Engineer: The target is a STAS domain-containing protein from Marinilabilia, possibly just one domain of it.

Target sequence: MTNTVLKYEIIEEPGLIVRYLKGQIDLTSLFSLMLKSVEDKRYSKNFGVLYDIRDAEFVVQKESIEDFLGKVRGNSDIVARKRVAFLTMNPNQVVFSSLLNRLAVTGLFSLHTFSTLPSALSFLNVDSSFFQEVENTLQALKGTDD

Starting minibinder: NYFRPIDPEEQARIAPSARAYLRRHPLRDEDGVPEDEENLELAAAYRLADGLQVLVYRRRDDGAFAYAVIPLQ

Here is the predicted structure of the unmutated complex.
Amino acid sequence: MTNTVLKYEIIEEPGLIVRYLKGQIDLTSLFSLMLKSVEDKRYSKNFGVLYDIRDAEFVVQKESIEDFLGKVRGNSDIVARKRVAFLTMNPNQVVFSSLLNRLAVTGLFSLHTFSTLPSALSFLNVDSSFFQEVENTLQALKGTDD
Amino acid sequence: NYFRPIDPEEQARIAPSARAYLRRHPLRDEDGVPEDEENLELAAAYRLADGLQVLVYRRRDDGAFAYAVIPLQ
Repeated sequence: MTNTVLKYEIIEEPGLIVRYLKGQIDLTSLFSLMLKSVEDKRYSKNFGVLYDIRDAEFVVQKESIEDFLGKVRGNSDIVARKRVAFLTMNPNQVVFSSLLNRLAVTGLFSLHTFSTLPSALSFLNVDSSFFQEVENTLQALKGTDD
Repeated sequence: NYFRPIDPEEQARIAPSARAYLRRHPLRDEDGVPEDEENLELAAAYRLADGLQVLVYRRRDDGAFAYAVIPLQ
């Protein structure tokens, strides 16, 4: 697999930012996606964030960490208090999640990893009546152009 | 790469201390209930470039992951 995909969608009700990552992901491309999604006119600071990273492999250079931290801390919409859920299926994805939790603004994020969509959405306080719509949104993100 | 995976032989060597760590520092589920260390199996371990270690555990009953970040000794 050689294509890298970073896409997002915003579901205004129930107030959810859905981010899909595929392929090799670095901190620069991740920040670009984060920025695009908070600059979207549908965005609200109260929205939770769902990352589907089950198709991603994270490559993090030590030198990129300070730059990433500076960019994230400099954007109040990105560091806004939110629940963040990561859908994972392998340890690389979990290690990356632990890095984000450790490096991100202390006490500002509630970040957890999950192996199933329903558990992740329950953590994000998404009512079960929306679970199918979120699943459909993820399938649409996965089925669009690479 | 900032994350360096620990190879399987070293992972096997550290697995007992990883379990002992859980007894001292229980991981907690969403309801704040301590995870049963018998339900957690070390799935992988990583060394980070800044001298920390990440232990990735998998729950035996549902396959979900948990992790702990510890300093190297």

What is the site like?

Analyst: It centres on a target helix presenting P91, V94, V95, F96, L99 and the charged R102. Nearby lie the segment from F58 to I65 and another around F114 and S115. All structures and binding outcomes here come from computation, not measurement.

Engineer: Each step mutates the reference, the leading binder at that point. First come E35K and L52F. E35 has no stable target contact, and L52 grazes target R102. Is predicted binding preserved?

Analyst: Preserved and improved, so this becomes the reference. F52 rests against R102, while K35 makes no lasting contact and binder Y67 loses its hydrogen bond to target N101. An aromatic ring suits arginine's flat, charged tip, though neither mutation is tested alone.

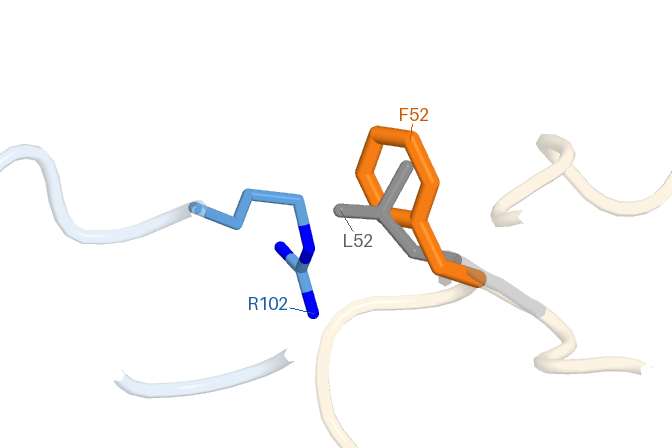
L52F beside target R102, with the old side chain gray, the new one orange and the target blue. Here and below, any dashes link polar atoms that lie close in one sampled model; only those that persist from model to model count as bonds in the text.

Engineer: Next are F3S, E30I and V56G. F3 touches target V60, V95, F96 and L99; E30 touches F114; V56 touches P91 and V94. What is the expected outcome?

Analyst: Likely far weaker than the reference, with no reliable pose. Serine and glycine probably strip away hydrophobic contact at two places.

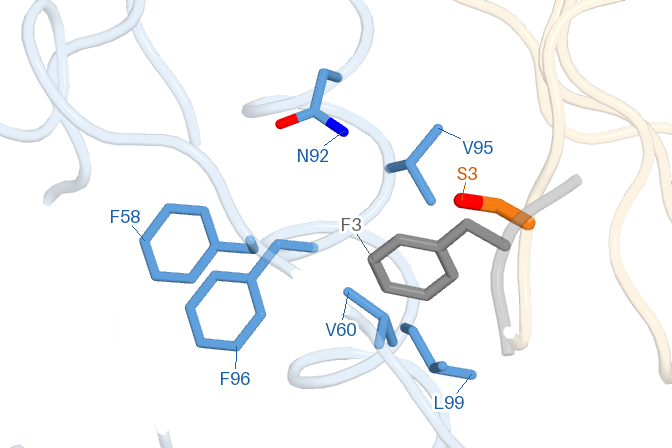
F3S with target V60, V95, F96 and L99.

Engineer: Now E30D, L48P and D50E. E30 touches target F114, L48 brushes V95 and R102, and D50 forms a salt bridge with R102. Does the modelled complex tighten or loosen?

Analyst: It loosens greatly. D30 still meets F114, P48 skims L99, and binder F3 picks up target F58, but E50 loses the salt bridge despite keeping the charge. Proline may also distort its strand.

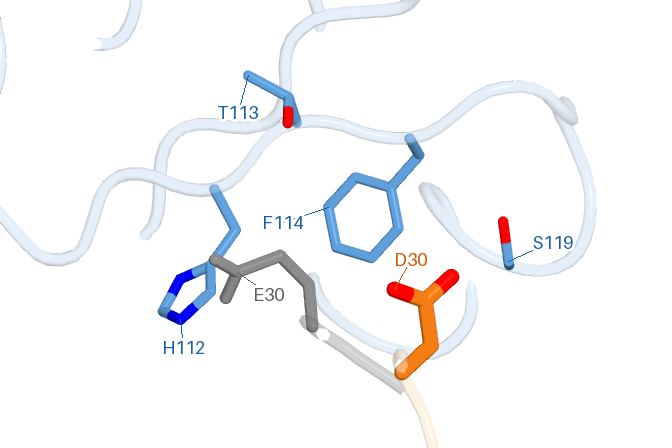
E30D with target H112, T113, F114 and S119.

Engineer: Take Y2L, F3I and Y46L. Y2 pairs backbones with target V60 and touches K62, I65 and L99, next to F3's hydrophobic patch. Y46 touches target P91 and V95 and hydrogen-bonds to N92's backbone. Does this outperform the reference?

Analyst: No, it is predicted to underperform badly, and its placement is uncertain. Three rings and their hydroxyl groups, where present, are gone, suggesting that hydrophobicity alone is not enough.

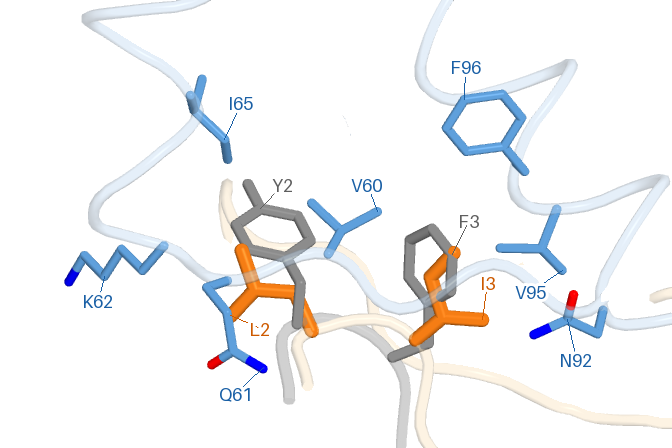
Y2L and F3I with target V60, K62, I65, V95 and F96.

Engineer: With Y2T and V54L, where Y2 lies along target V60 and V54 touches V95, does binding survive?

Analyst: No, predicted binding drops sharply, without a convincing pose. Threonine may cover too little surface, or leucine may crowd V95.

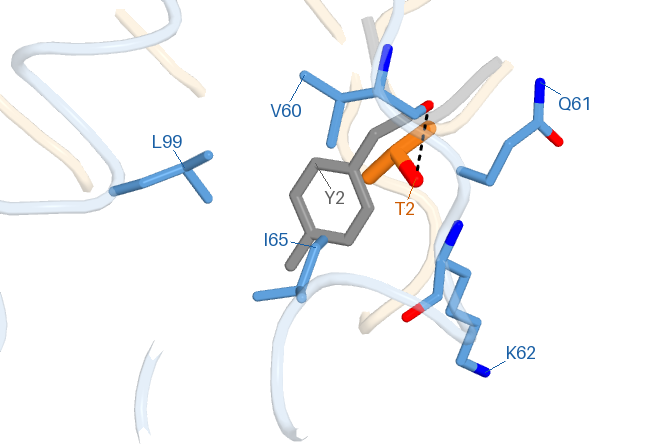
Y2T with target V60, K62, I65 and L99.

Engineer: What is expected of V56L and A64N? V56 sits against target P91 and V94, and A64 just reaches S115.

Analyst: Likely severely impaired, with no dependable complex. Both side chains grow, so crowding is plausible.

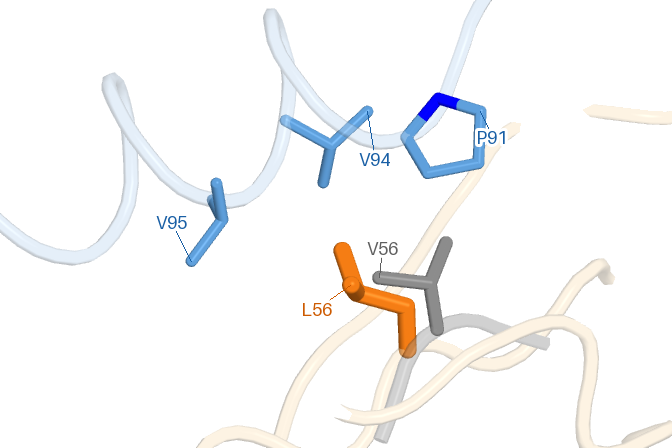
V56L with target P91, V94 and V95.

Engineer: Then N1D, P34E and E37L. In the reference, N1 touches target V59, and the other two have no regular partner. Tighter or looser?

Analyst: Neither; modelled binding is about unchanged, and the reference stays. D1 hydrogen-bonds to target Q61, while E34 and L37 remain unengaged. The binder's tip seems to tolerate trading one contact for another.

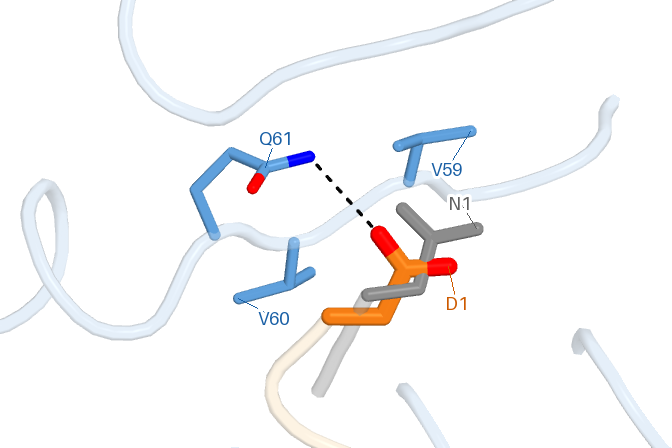
N1D with target V59, V60 and Q61.

Engineer: Do F3Y, E30R and V56M beat the reference? The old residues meet the target's F96 patch, F114, and P91 with V94, respectively.

Analyst: No, the prediction is far worse and settles on no pose. A hydroxyl may be unwelcome in that greasy patch, and methionine may fit poorly where valine sat.

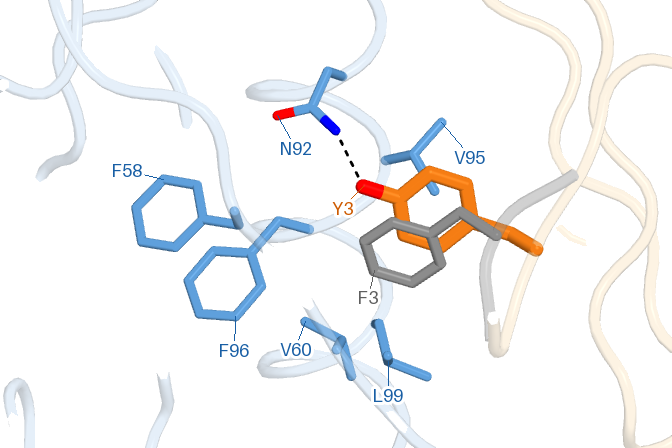
F3Y with target V60, V95, F96 and L99.

Engineer: Consider Y2R, D31K and Y67F. Y2 spans target V60 to L99, D31 has no steady partner, and Y67 touches V94 and S98. Is binding retained?

Analyst: No, it is predicted to fall steeply, with no trustworthy pose. Arginine may be a poor substitute for a ring, especially near target K62, but the other mutations could contribute.

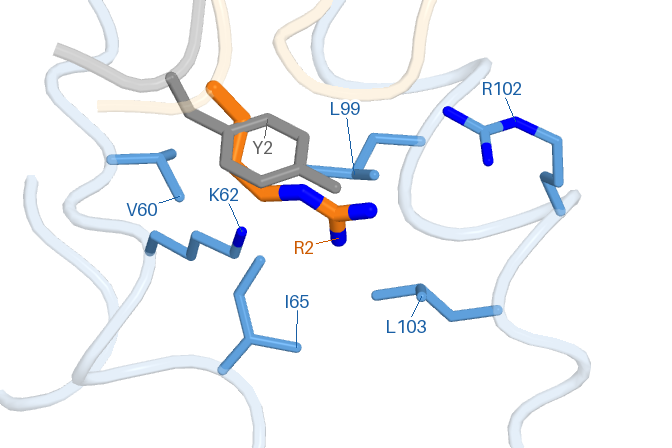
Y2R, laid onto the earlier design's pose, with target V60, K62, I65, L99 and R102.

Engineer: Give the outlook for E30R with F65H. E30 touches target F114. F65 covers target M89, N90, P91 and V94, and its backbone hydrogen-bonds to S115.

Analyst: Likely comparable to the reference, which stays. R30 touches H112 as well as F114, and H65 keeps everything except P91. Histidine apparently supplies enough of a ring. This also points to F3Y or V56M as the trouble in the earlier E30R variant.

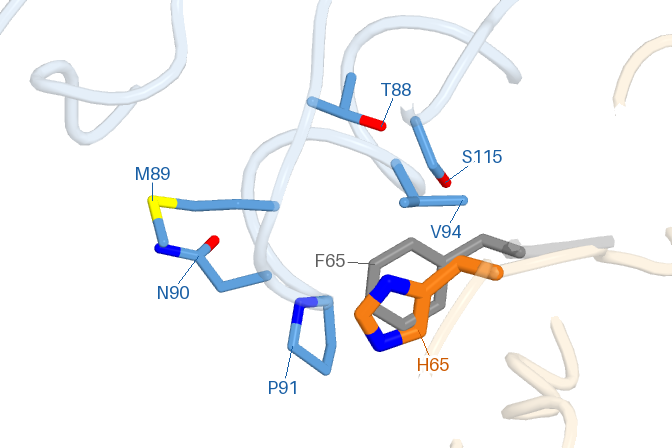
F65H with target M89, N90, P91, V94 and S115.

Engineer: How do Y2L and V56A affect the modelled complex? Y2 contacts target V60, K62, I65 and L99, and V56 contacts P91 and V94.

Analyst: They loosen it drastically, leaving the pose unresolved. Both smaller and larger residues at binder position 56 have now fared badly, hinting at a close fit, though always alongside other mutations.

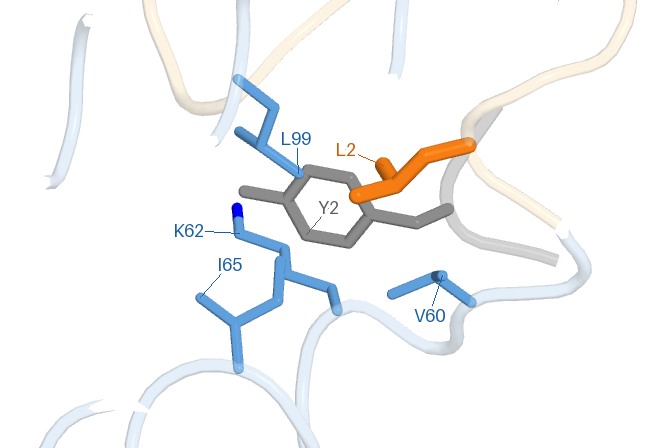
Y2L with target V60, K62, I65 and L99.

Engineer: D50T and Y67S change the salt-bridge partner of target R102 and the ring against V94 and S98. Does this variant come out ahead?

Analyst: No, it is predicted to trail far behind, with no credible pose. Threonine lacks the charge, and serine probably leaves V94 uncovered.

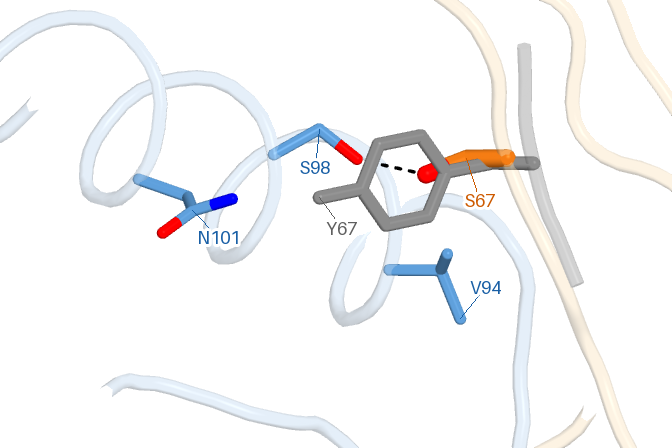
Y67S with target V94, S98 and N101.

Engineer: Is binding preserved with Y2N, E30A and Y46K? The old residues lie against the target's V60 region, F114, and P91 with V95, respectively.

Analyst: No, expected binding is greatly reduced, and no clear pose emerges. Polar replacements for the two tyrosines presumably suit these hydrophobic surfaces poorly.

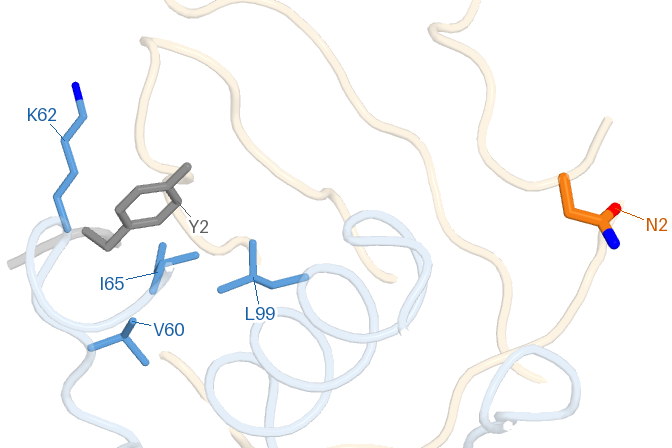
Y2N, laid onto the earlier design's pose, with target V60, K62, I65 and L99.

Engineer: Now P5K, P26G and P34L. None of these prolines touches the target consistently. What is the forecast?

Analyst: Likely much improved, and this becomes the reference. The new residues make no steady contact either, but binder E30 gains hydrogen bonds to target S115, including its backbone. Replacing prolines may let E30's loop settle differently, although the contacts cannot show which mutation matters.

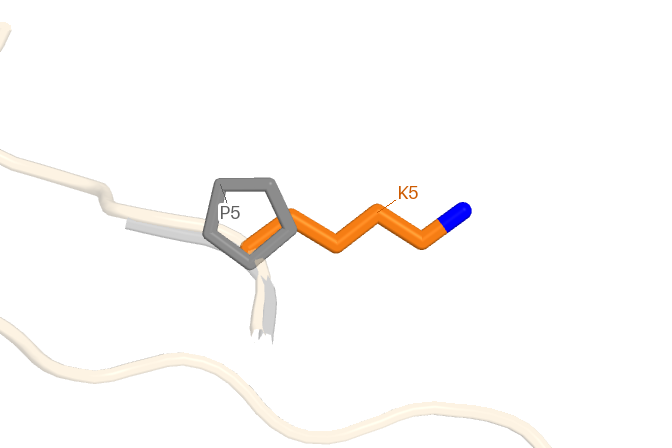
P5K, with no target residue close enough to be drawn.

Engineer: Next, Y2Q, E30Q and Y67F. Y2 holds the target's V60 region, E30 now engages F114 and S115, and Y67 meets V94 and S98. Does the model tighten or loosen?

Analyst: It loosens markedly. Q2 keeps the backbone pairing and adds Q61 but loses L99. Q30 keeps F114 but loses the S115 bonds, while F67 retains both contacts. The losses at the first two positions are the likelier causes.

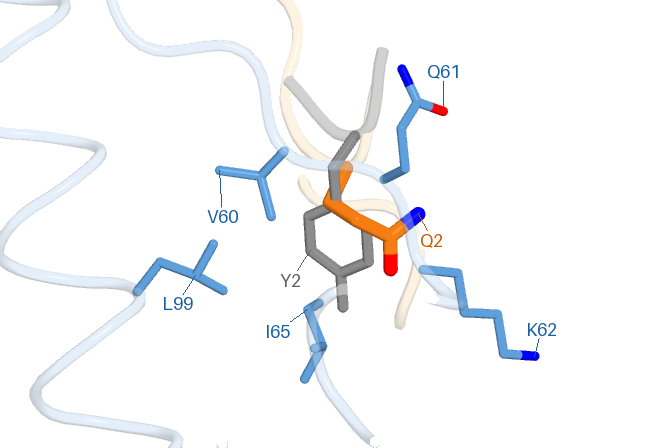
Y2Q with target V60, Q61, K62, I65 and L99.

Engineer: Do E30H and V69D outperform the reference? E30 bonds to target S115 beside F114, and V69 leans on R102.

Analyst: No, they are predicted to underperform. D69 forms a salt bridge with R102, binder L48 gains target V95 and L99, and binder F65's backbone bonds to S115. H30 touches H112 and F114 but gives up glutamate's S115 bonds, which may outweigh those gains.

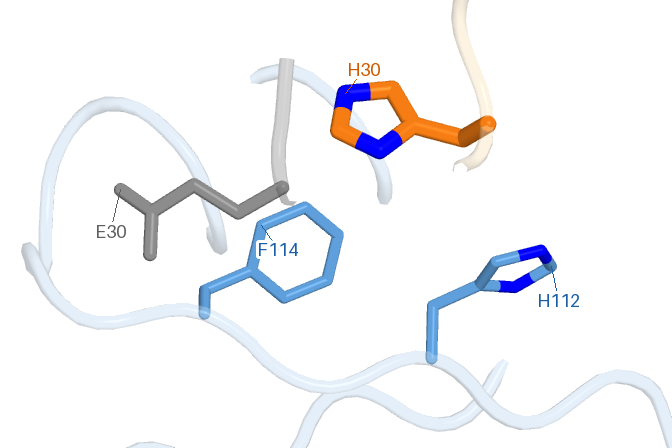
E30H with target H112 and F114, the old binder laid onto the new pose.

Engineer: With A12E, N39L and V69I, where only V69 has a steady target contact, at R102, does binding hold?

Analyst: No, it is predicted to be far weaker. I69 keeps R102 and adds target S98, while E12 and L39 stay unengaged. The contacts do not explain the drop.

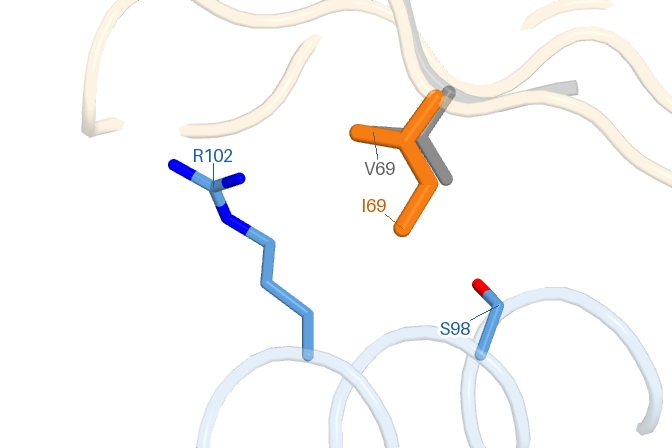
V69I with target S98 and R102.

Engineer: Which design is best overall?

Analyst: The one combining E35K and L52F with P5K, P26G and P34L. Its predicted binding is far better than the starting design's, and its modelled interface is confident.

Final sequence: NYFRKIDPEEQARIAPSARAYLRRHGLRDEDGVLKDEENLELAAAYRLADGFQVLVYRRRDDGAFAYAVIPLQ

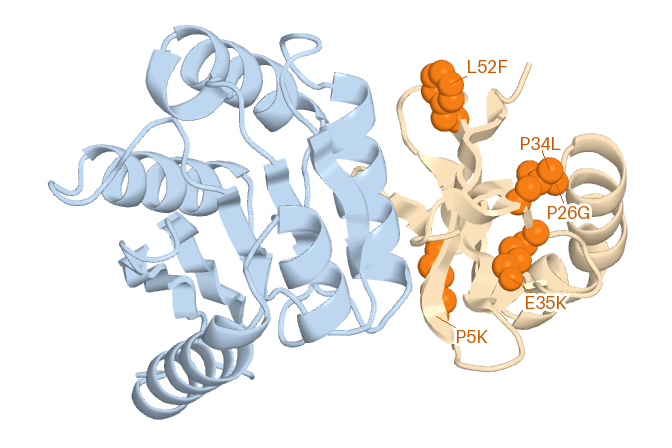
The final complex, with the target pale blue, the binder pale orange and side chains that differ from the start as orange spheres.

Engineer: So what does this target want from a binder?

Analyst: The predictions favor aromatic rings on its hydrophobic surfaces: binder Y2 and F3 around target V60, F96 and L99, Y46 over P91 and V95, and Y67 against V94. Binder position 65 appears to accept phenylalanine or histidine, and the compact V54 and V56 fill in against the target helix. Target R102 is best served by binder D50's salt bridge, with F52 and V69 alongside, and target S115 by binder E30's hydrogen bonds, which appear once the three prolines are replaced.

They disfavor replacing Y2, F3 or Y46, resizing V56, altering D50 and giving up the S115 bonds. Since the mutations always come in groups, these preferences for individual positions remain inferences.